# Side-chain changes in a nanobody against a nuclear transport factor 2 family protein

The site on this nuclear transport factor 2 family protein poses a mixed chemical problem. Loops rich in proline and glycine offer nonpolar surface and exposed backbone, while charged residues, mostly acidic, lie around them. A binder must cover the nonpolar parts without stranding polar groups away from water.

Target sequence: MTTTSATPTLVELSRKVAELSDRVRELTDRSEISTLVDAYFLSMDRRRFDSETVASLFTPDVTFDFPVGGSDLSDYAEAFGEVFGWYKFTHHVSGNHIVRLDGDRATLRWNAIMVHVHSDATVTARGLEPGARFDTGGVFEAEAVRTADGWRFRRLVLTDEVGWTNGTPPPAGPAL

Starting nanobody (VHH) sequence: EVQLVESGGGLVQAGGSLRLSCVASGITISRSILAWYRQPPGNERDWVATIFRSAPSVADSVKGRFTVSRDNAKNTLYLQMNSLEPEDTATYYCWDFKHRIWGQGTLVTVSS

Structure prediction before any mutation:
């Protein structure tokens, strides 16, 4: 018989504690993963490609599938330092985070709006107006895993969902 | 083996049209930012058009006349050039920002 008695058993209290612990873990995980997304975007705007920052964001075996840049960590600082070196500054904005938790693993997606203001060198070389931009938008998908030191990305993808660009693209590679 | 191969260039009279193709092999272009550039005789390469996913962008000098598109099933990038002018004479190159490779180019000559 189920009652509303104020005298729960030790078994009933243990069950409630377990349920509350699971709920707190889920809420905490969702918050940490959303923060990880925004920390990642902030790291790009701040040009933080050093090993300490990398270790705070990614597992050692992380992979990237983006329209520019490298595919793993083997040359991360050089590859992404070069990409962000094309611009005077950038502004990466995330929104619409949707996180699917599965224990110590998560899949997630977010919308991104990414503003890139061309360097003065590019403006001059291409005859652009000062303040010229290359803006992009799209949808990221990612996989994250819980590590001893917190959540880390293991895979990041700019998906085939609707994407867009506006403005003059960054410099192409060297002449043939 | 990764490469981009442009084709469709040739001699055309002013006011005419051409459609350029850039076929990729060894890579999948659907996930890249792709662009067309052109190099007029004796000049540097100039940006012509860019496409990322379904959102094309073209240089002001060719807006309304040139259209960039792609066919992911054929792994091919296109440039439709209409109302061609002698100043459009150039070698046209495709560029893949992800893989940082150029094609070998296709020559377009527009006669008056």
């Amino acid at each position: 018989m189920t009652t509303t008695s104020a005298t729960p058993t030790l078994v009933e209290l243990s069950r409630k504690v377990a349920e509350l612990s699971d709920r707190v873990r889920e809420l905490t995980d969702r918050s940490e993963i959303s923060t990880l997304v925004d920390a990642y975007f902030l790291s790009m705007d701040r040009r933080r490609f050093d090993s300490e920052t990398v270790a705070s964001l990614f597992t050692p075996d992380v992979t990237f599938d983006f329209p520019v840049g490298g595919s793993d960590l083997s040359d991360y600082a050089e590859a992404f330092g070069e990409v962000f070196g094309w611009y005077k500054f950038t502004h990466h904005v995330s929104g619409n985070h949707i996180v699917r938790l599965d224990g110590d693993r998560a899949t997630l997606r977010w919308n991104a709006i990414m503003v890139h203001v061309h360097s003065d060198a590019t403006v001059t070389a291409r005859g652009l107006e000062p303040g010229a931009r290359f803006d992009t938008g799209g949808v990221f998908e990612a996989e994250a895993v819980r590590t001893a030191d917190g959540w880390r990305f293991r895979r990041l993808v700019l998906t085939d969902e609707v994407g867009w660009t506006n403005g003059t693209p960054p410099p192409a590679g060297p002449a043939l | 083996e990764v490469q981009l191969v442009e084709s469709g260039g040739g001699l055309v009279q002013a006011g005419g049209s051409l459609r350029l193709s850039c076929v990729a092999s060894g890579i999948t272009i659907s996930r890249s930012i792709l662009a067309w550039y052109r190099q007029p005789p004796g000049n540097e390469r100039d940006w012509v058009a860019t496409i990322f996913r379904s959102a094309p962008s073209v240089a002001d000098s060719v807006k309304g006349r040139f259209t960039v598109s792609r066919d992911n099933a054929k792994n091919t990038l296109y440039l439709q050039m209409n109302s061609l002018e002698p100043e459009d004479t150039a070698t046209y190159y495709c560029w893949d920002f992800k893989h940082r490779i150029w094609g070998q180019g296709t020559l377009v000559t527009v006669s008056s």

All structures and binding outcomes here are computed predictions, not measurements. Numbering is sequential along each chain and follows no antibody scheme. Each variant makes one change to the baseline, the best design so far.

## 1. R to K at position 31

In CDR1, binder R31 forms salt bridges with target D65 and D160 and a hydrogen bond to the L158 backbone. With lysine here, the binder is predicted to bind about as strongly as the baseline, which stays. K31 keeps only the D65 bridge, suggesting that arginine's other contacts add little in this design.

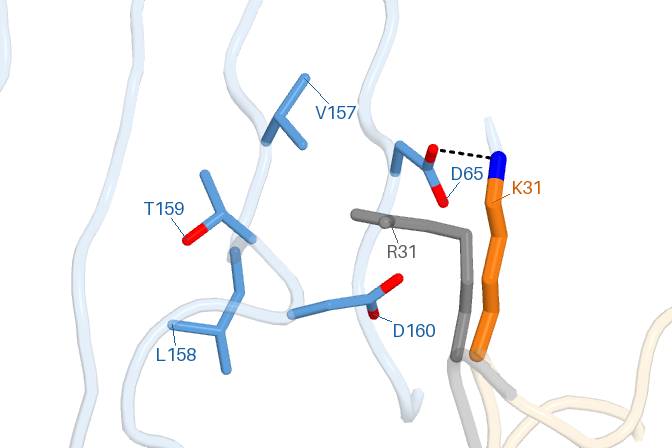
R to K at position 31, with the old side chain gray, the new one orange and target residues, including D65, L158 and D160, blue. Each close-up shows one of several predicted models, with close polar atoms joined by dashes; a bond that most other predictions lack is treated as absent in the text.

## 2. K to W at position 98

Binder K98, in CDR3, pairs with target D65, hydrogen-bonds to the F66 backbone and rests against P67. Predicted binding of the tryptophan variant is impaired, so lysine stays. W98 cannot be placed reliably. A bulky, neutral ring probably makes a poor substitute for a flexible cation beside an aspartate.

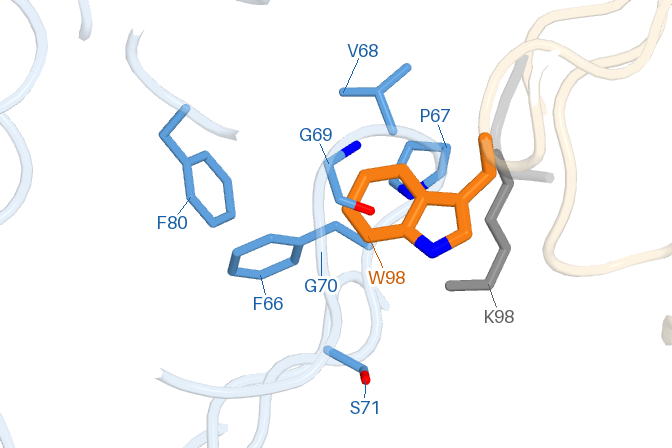
K to W at position 98, laid onto the earlier pose beside target F66 through S71.

## 3. R to P at position 31

Proline replaces the binder arginine that reaches target D65, L158 and D160. In its presence, modeled binding appears essentially unaffected, and the change is not kept. P31 only grazes target D65, F66 and P67, so these salt bridges seem dispensable in the starting design, perhaps because water competes for the charges.

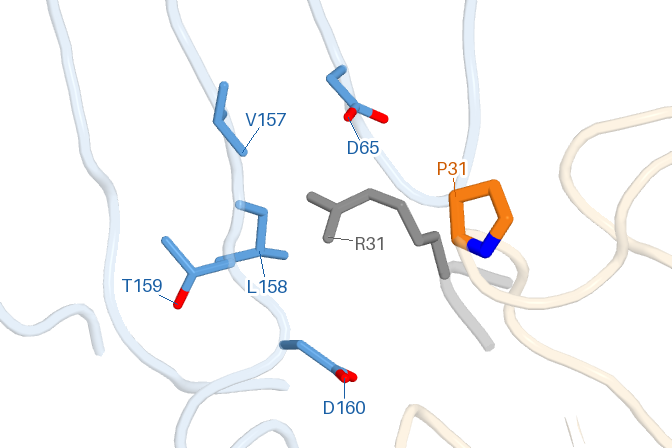
R to P at position 31, with target D65, L158 and D160.

## 4. S to N at position 32

Binder S32, in CDR1, makes marginal contact with target P67. The asparagine variant's predicted binding parallels the baseline, and serine remains. N32 has the same faint contact, and its amide apparently finds no partner on the target.

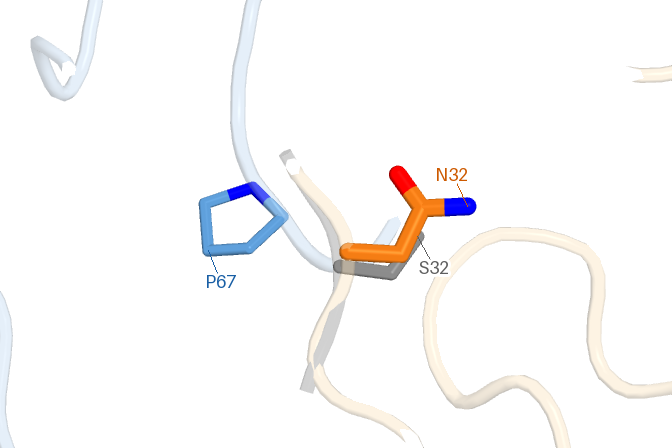
S to N at position 32, with target P67.

## 5. S to G at position 32

Glycine removes the side chain of binder S32, which skims target P67. This binder is expected to bind about as well as the baseline, which is retained. G32 still brushes P67, suggesting that the serine hydroxyl contributes little.

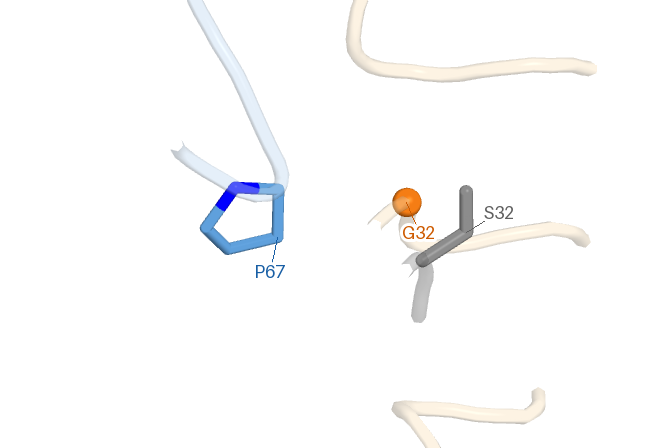
S to G at position 32, with target P67.

## 6. F to W at position 97

Binder F97, in CDR3, lies against target A172. With tryptophan, computed binding is essentially unchanged, and the baseline stands. W97 contacts target V68 and W86 instead, apparently trading one nonpolar patch for another of similar value.

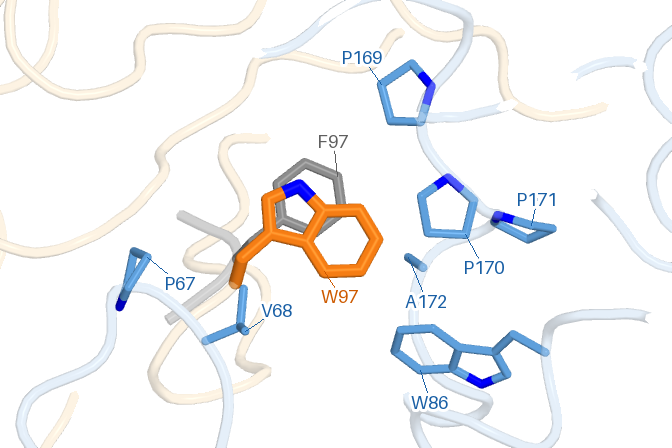
F to W at position 97, with target V68, W86 and A172.

## 7. F to L at position 97

Leucine replaces the binder ring that touches target A172. In its presence, predicted binding appears greatly enhanced, and this variant becomes the baseline.

L97 reaches target V68, W86 and A172 together. Binder W95 and R100 gain hydrogen bonds to the backbones of target A172 and V68, respectively. Binder W102 meets target P174, while binder R45 leaves target L176. The smaller side chain probably lets CDR3 settle closer to the target's loops.

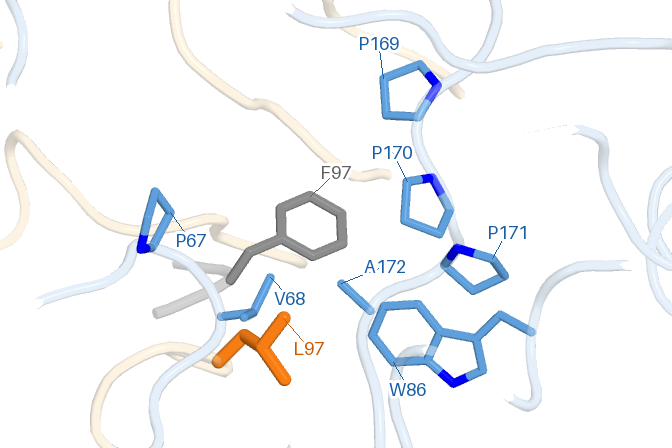
F to L at position 97, with target V68, W86 and A172.

## 8. R to Y at position 100

Binder R100, in CDR3, forms a salt bridge with target E82 and a hydrogen bond to the V68 backbone. The tyrosine variant's predicted binding falls far below the baseline, so arginine stays. No dependable pose emerges for Y100. Loss of a positive charge beside an acidic helix is a likely cause.

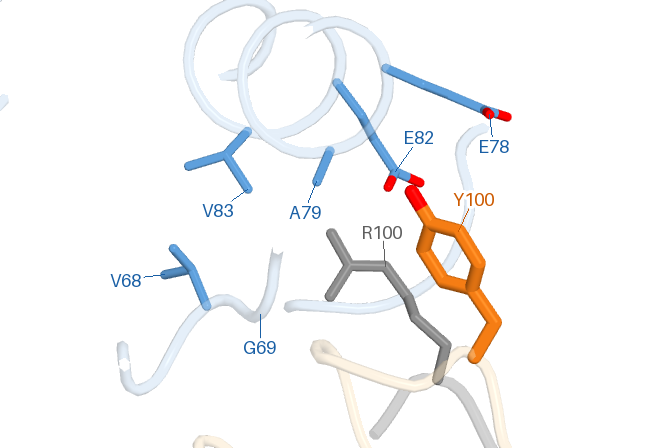
R to Y at position 100, laid onto the earlier pose beside target V68, E78 and E82.

## 9. R to L at position 31

Binder R31 still engages target D65, D160 and the L158 backbone. With leucine here, the binder is predicted to bind more weakly than the baseline, and the change is dropped.

L31 leans on target T159 and D160. Binder R45 regains target L176, but binder K98 loses its hydrogen bonds to the target backbone at F66 and P67. Because proline is tolerated in the starting design, lost charge alone is an incomplete explanation. The disturbance at K98 or the newer baseline may matter.

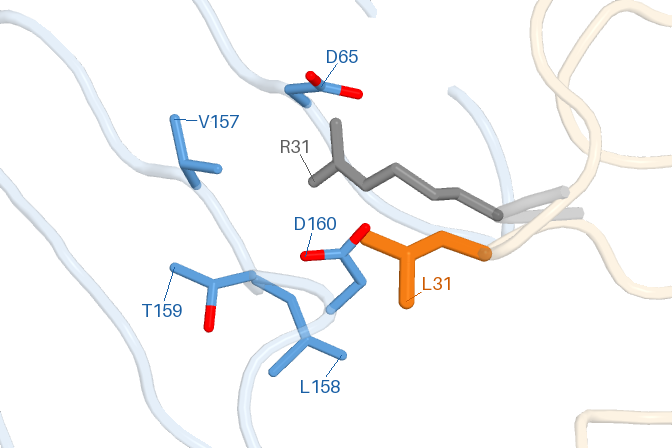
R to L at position 31, with target D65, T159 and D160.

## 10. S to Q at position 54

Binder S54, in CDR2, lightly touches target T165. Modeled binding of the glutamine variant is about the same, and serine is retained. Q54 holds no stable contact, although binder Y37 picks up target A175. The longer side chain probably remains in solvent.

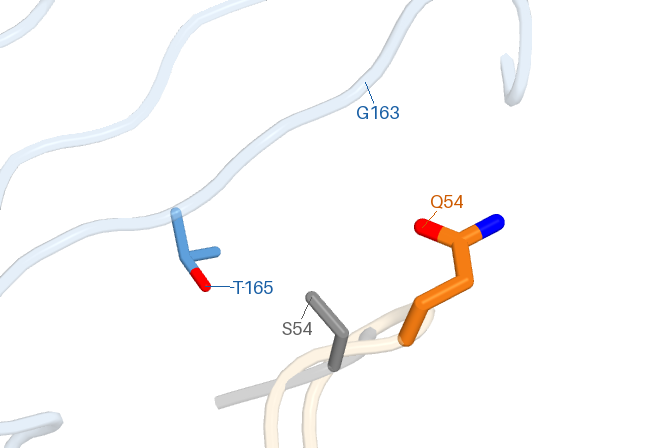
S to Q at position 54, with target G163 and T165.

## 11. L to D at position 97

Binder L97 sits among target V68, W86 and A172. With aspartate in its place, predicted binding appears enhanced, and the change is carried forward.

D97 still touches V68 and W86, and both its backbone and its side chain form hydrogen bonds with the backbone of target G69. Binder I33 gains a backbone hydrogen bond with target P67 and contact with V68, and binder R45 returns to target L176. Binder W95 and R100 lose their hydrogen bonds to the target backbone. Closer pairing along the target loop plausibly outweighs those losses.

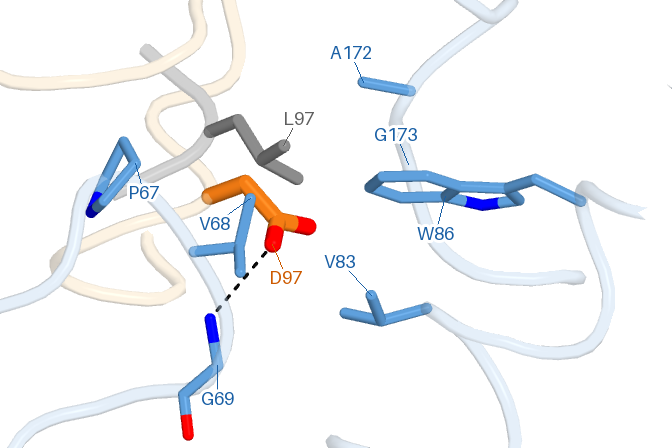
L to D at position 97, with target V68, G69 and W86.

## 12. S to D at position 57

Binder S57, in CDR2, hydrogen-bonds to target R126 and touches P169. The aspartate variant's computed binding outperforms the baseline, which it replaces. D57 forms a salt bridge with R126 and fits against T168 and P169, while binder T50 loses a packing contact with target P170. Turning a neutral hydrogen bond into a charge pair is the likely benefit.

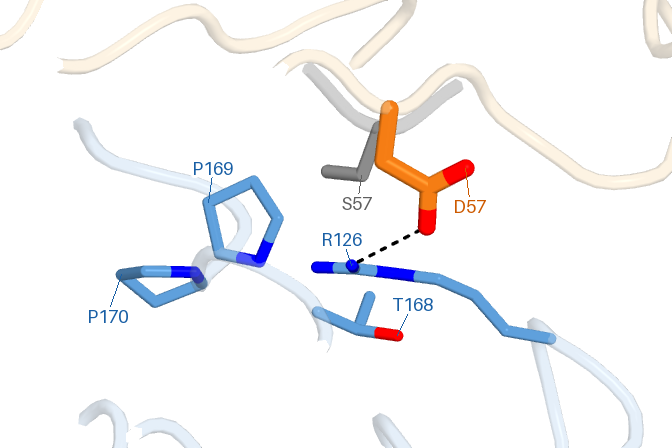
S to D at position 57, with target R126, T168 and P169.

## 13. R to F at position 100

Binder R100 now lies along target G69, G70 and A79 and pairs with E82. With phenylalanine, the binder is predicted to bind far more weakly than the baseline, so arginine remains.

F100 keeps only the A79 contact. Binder I33 and T50 lose contact with target W86 and P169, respectively, and binder D97 loses a hydrogen bond to target G69. Both aromatic replacements point to a need for arginine's charge and flexible reach.

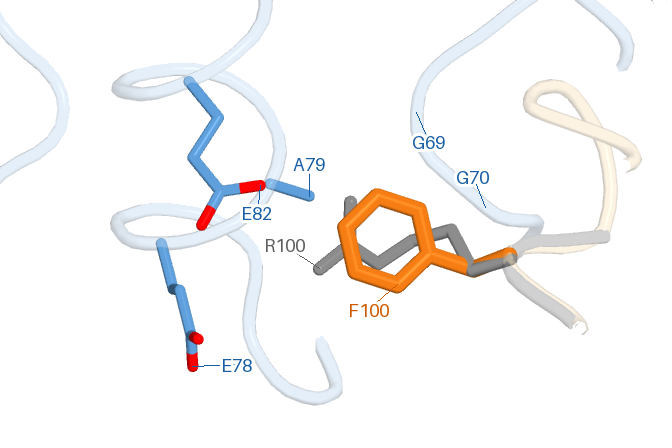
R to F at position 100, with target G69, A79 and E82.

## 14. T to I at position 50

Binder T50, in CDR2, touches target P169 and hydrogen-bonds to the backbone at P170 and A172. Predicted binding of the isoleucine variant is impaired, and threonine is kept.

I50 meets the same residues but lacks a hydroxyl for hydrogen bonding. Binder I33 also loses contact with target W86, P170 and A172, suggesting that the added bulk interferes with neighboring packing.

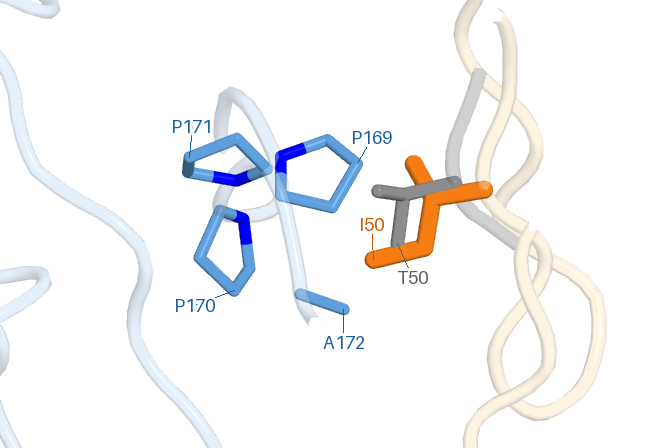
T to I at position 50, with target P169 through A172.

## 15. D to I at position 97

Binder D97 contacts target V68 and W86 and bonds to the G69 backbone. In the presence of isoleucine, modeled binding appears sharply diminished, so aspartate stays.

I97 touches target V68, W86 and P170 without bonding to G69, and the pose shifts. Binder Y37 and W47 gain contacts with target R126 and G167, respectively, but hydrogen bonds from binder R31 to target L158 and binder I33 to target P67 disappear. Since leucine is accommodated earlier, isoleucine's branching next to the backbone may contribute.

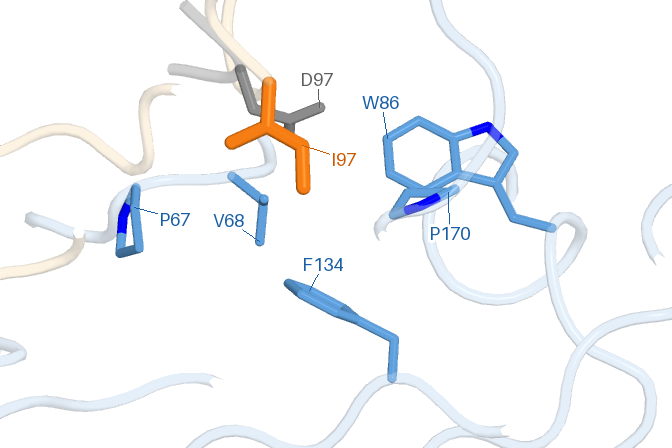
D to I at position 97, with the old binder laid onto the new pose beside target V68, W86 and P170.

## 16. D to Y at position 97

Tyrosine replaces the binder aspartate that engages target V68, G69 and W86. This variant's predicted binding greatly underperforms the baseline, which is retained.

Y97 contacts target V68, W86 and A172 but makes no G69 bond. Binder I33 loses its backbone bond with target P67, and binder R31 its bonds to target L158 and D160. A large ring probably obstructs close backbone pairing.

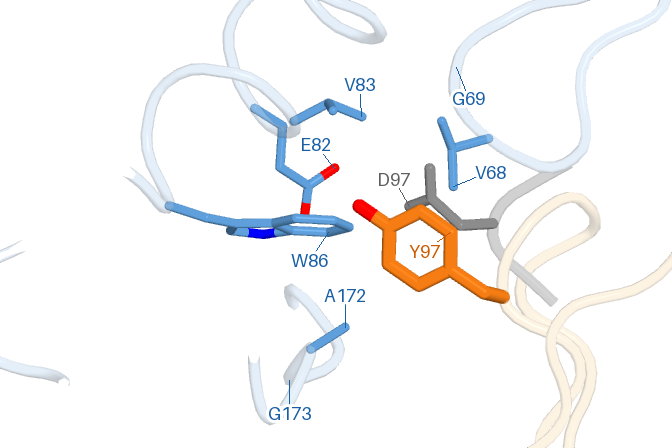
D to Y at position 97, with target V68, G69 and W86.

## 17. T to D at position 50

Aspartate replaces the binder threonine that touches target P169 and bonds to the P170 and A172 backbone. This binder is expected to bind much more weakly than the baseline, and the change is discarded. D50 has no reliable placement, so contacts cannot explain the result. Burying a charge against a proline-rich loop may be costly.

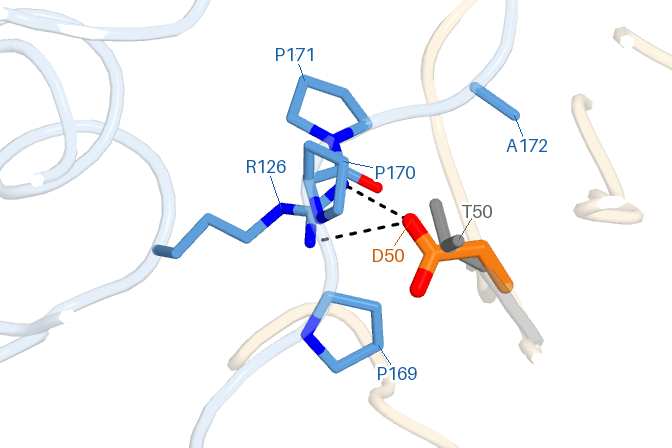
T to D at position 50, with target R126 and P169 through A172.

## The final design and what the predictions favor

The best design carries S to D at position 57 and F to D at position 97, the latter by way of leucine. Its predicted binding is far better than that of the starting design, and its interface is modeled with confidence.

Final sequence: EVQLVESGGGLVQAGGSLRLSCVASGITISRSILAWYRQPPGNERDWVATIFRSAPDVADSVKGRFTVSRDNAKNTLYLQMNSLEPEDTATYYCWDDKHRIWGQGTLVTVSS

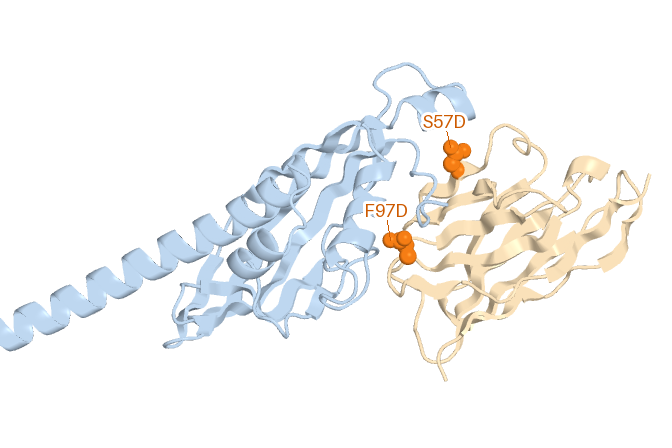
The final complex, with the target pale blue, the binder pale orange and the changed side chains, D57 and D97, as orange spheres.

The predictions favor a binder that pairs with the target's exposed loop backbone and complements nearby charges. At binder position 97, compact aspartate does best, bonding to target G69 while touching V68 and W86. Binder position 57 favors an acid opposite target R126, and positions 98 and 100 favor lysine and arginine opposite target D65 and E82. Binder position 50 favors threonine's small, neutral, hydrogen-bonding side chain. Binder I33, F52, R53 and W95 also line the modeled interface, though no variant tests them.

The predictions disfavor aromatic rings at binder positions 97, 98 and 100, isoleucine at 97 or 50, and aspartate at 50. Positions 32 and 54 tolerate the changes tried. Position 31 accepts lysine or proline in the starting design, but leucine weakens predicted binding in a later one, so arginine remains the cautious choice.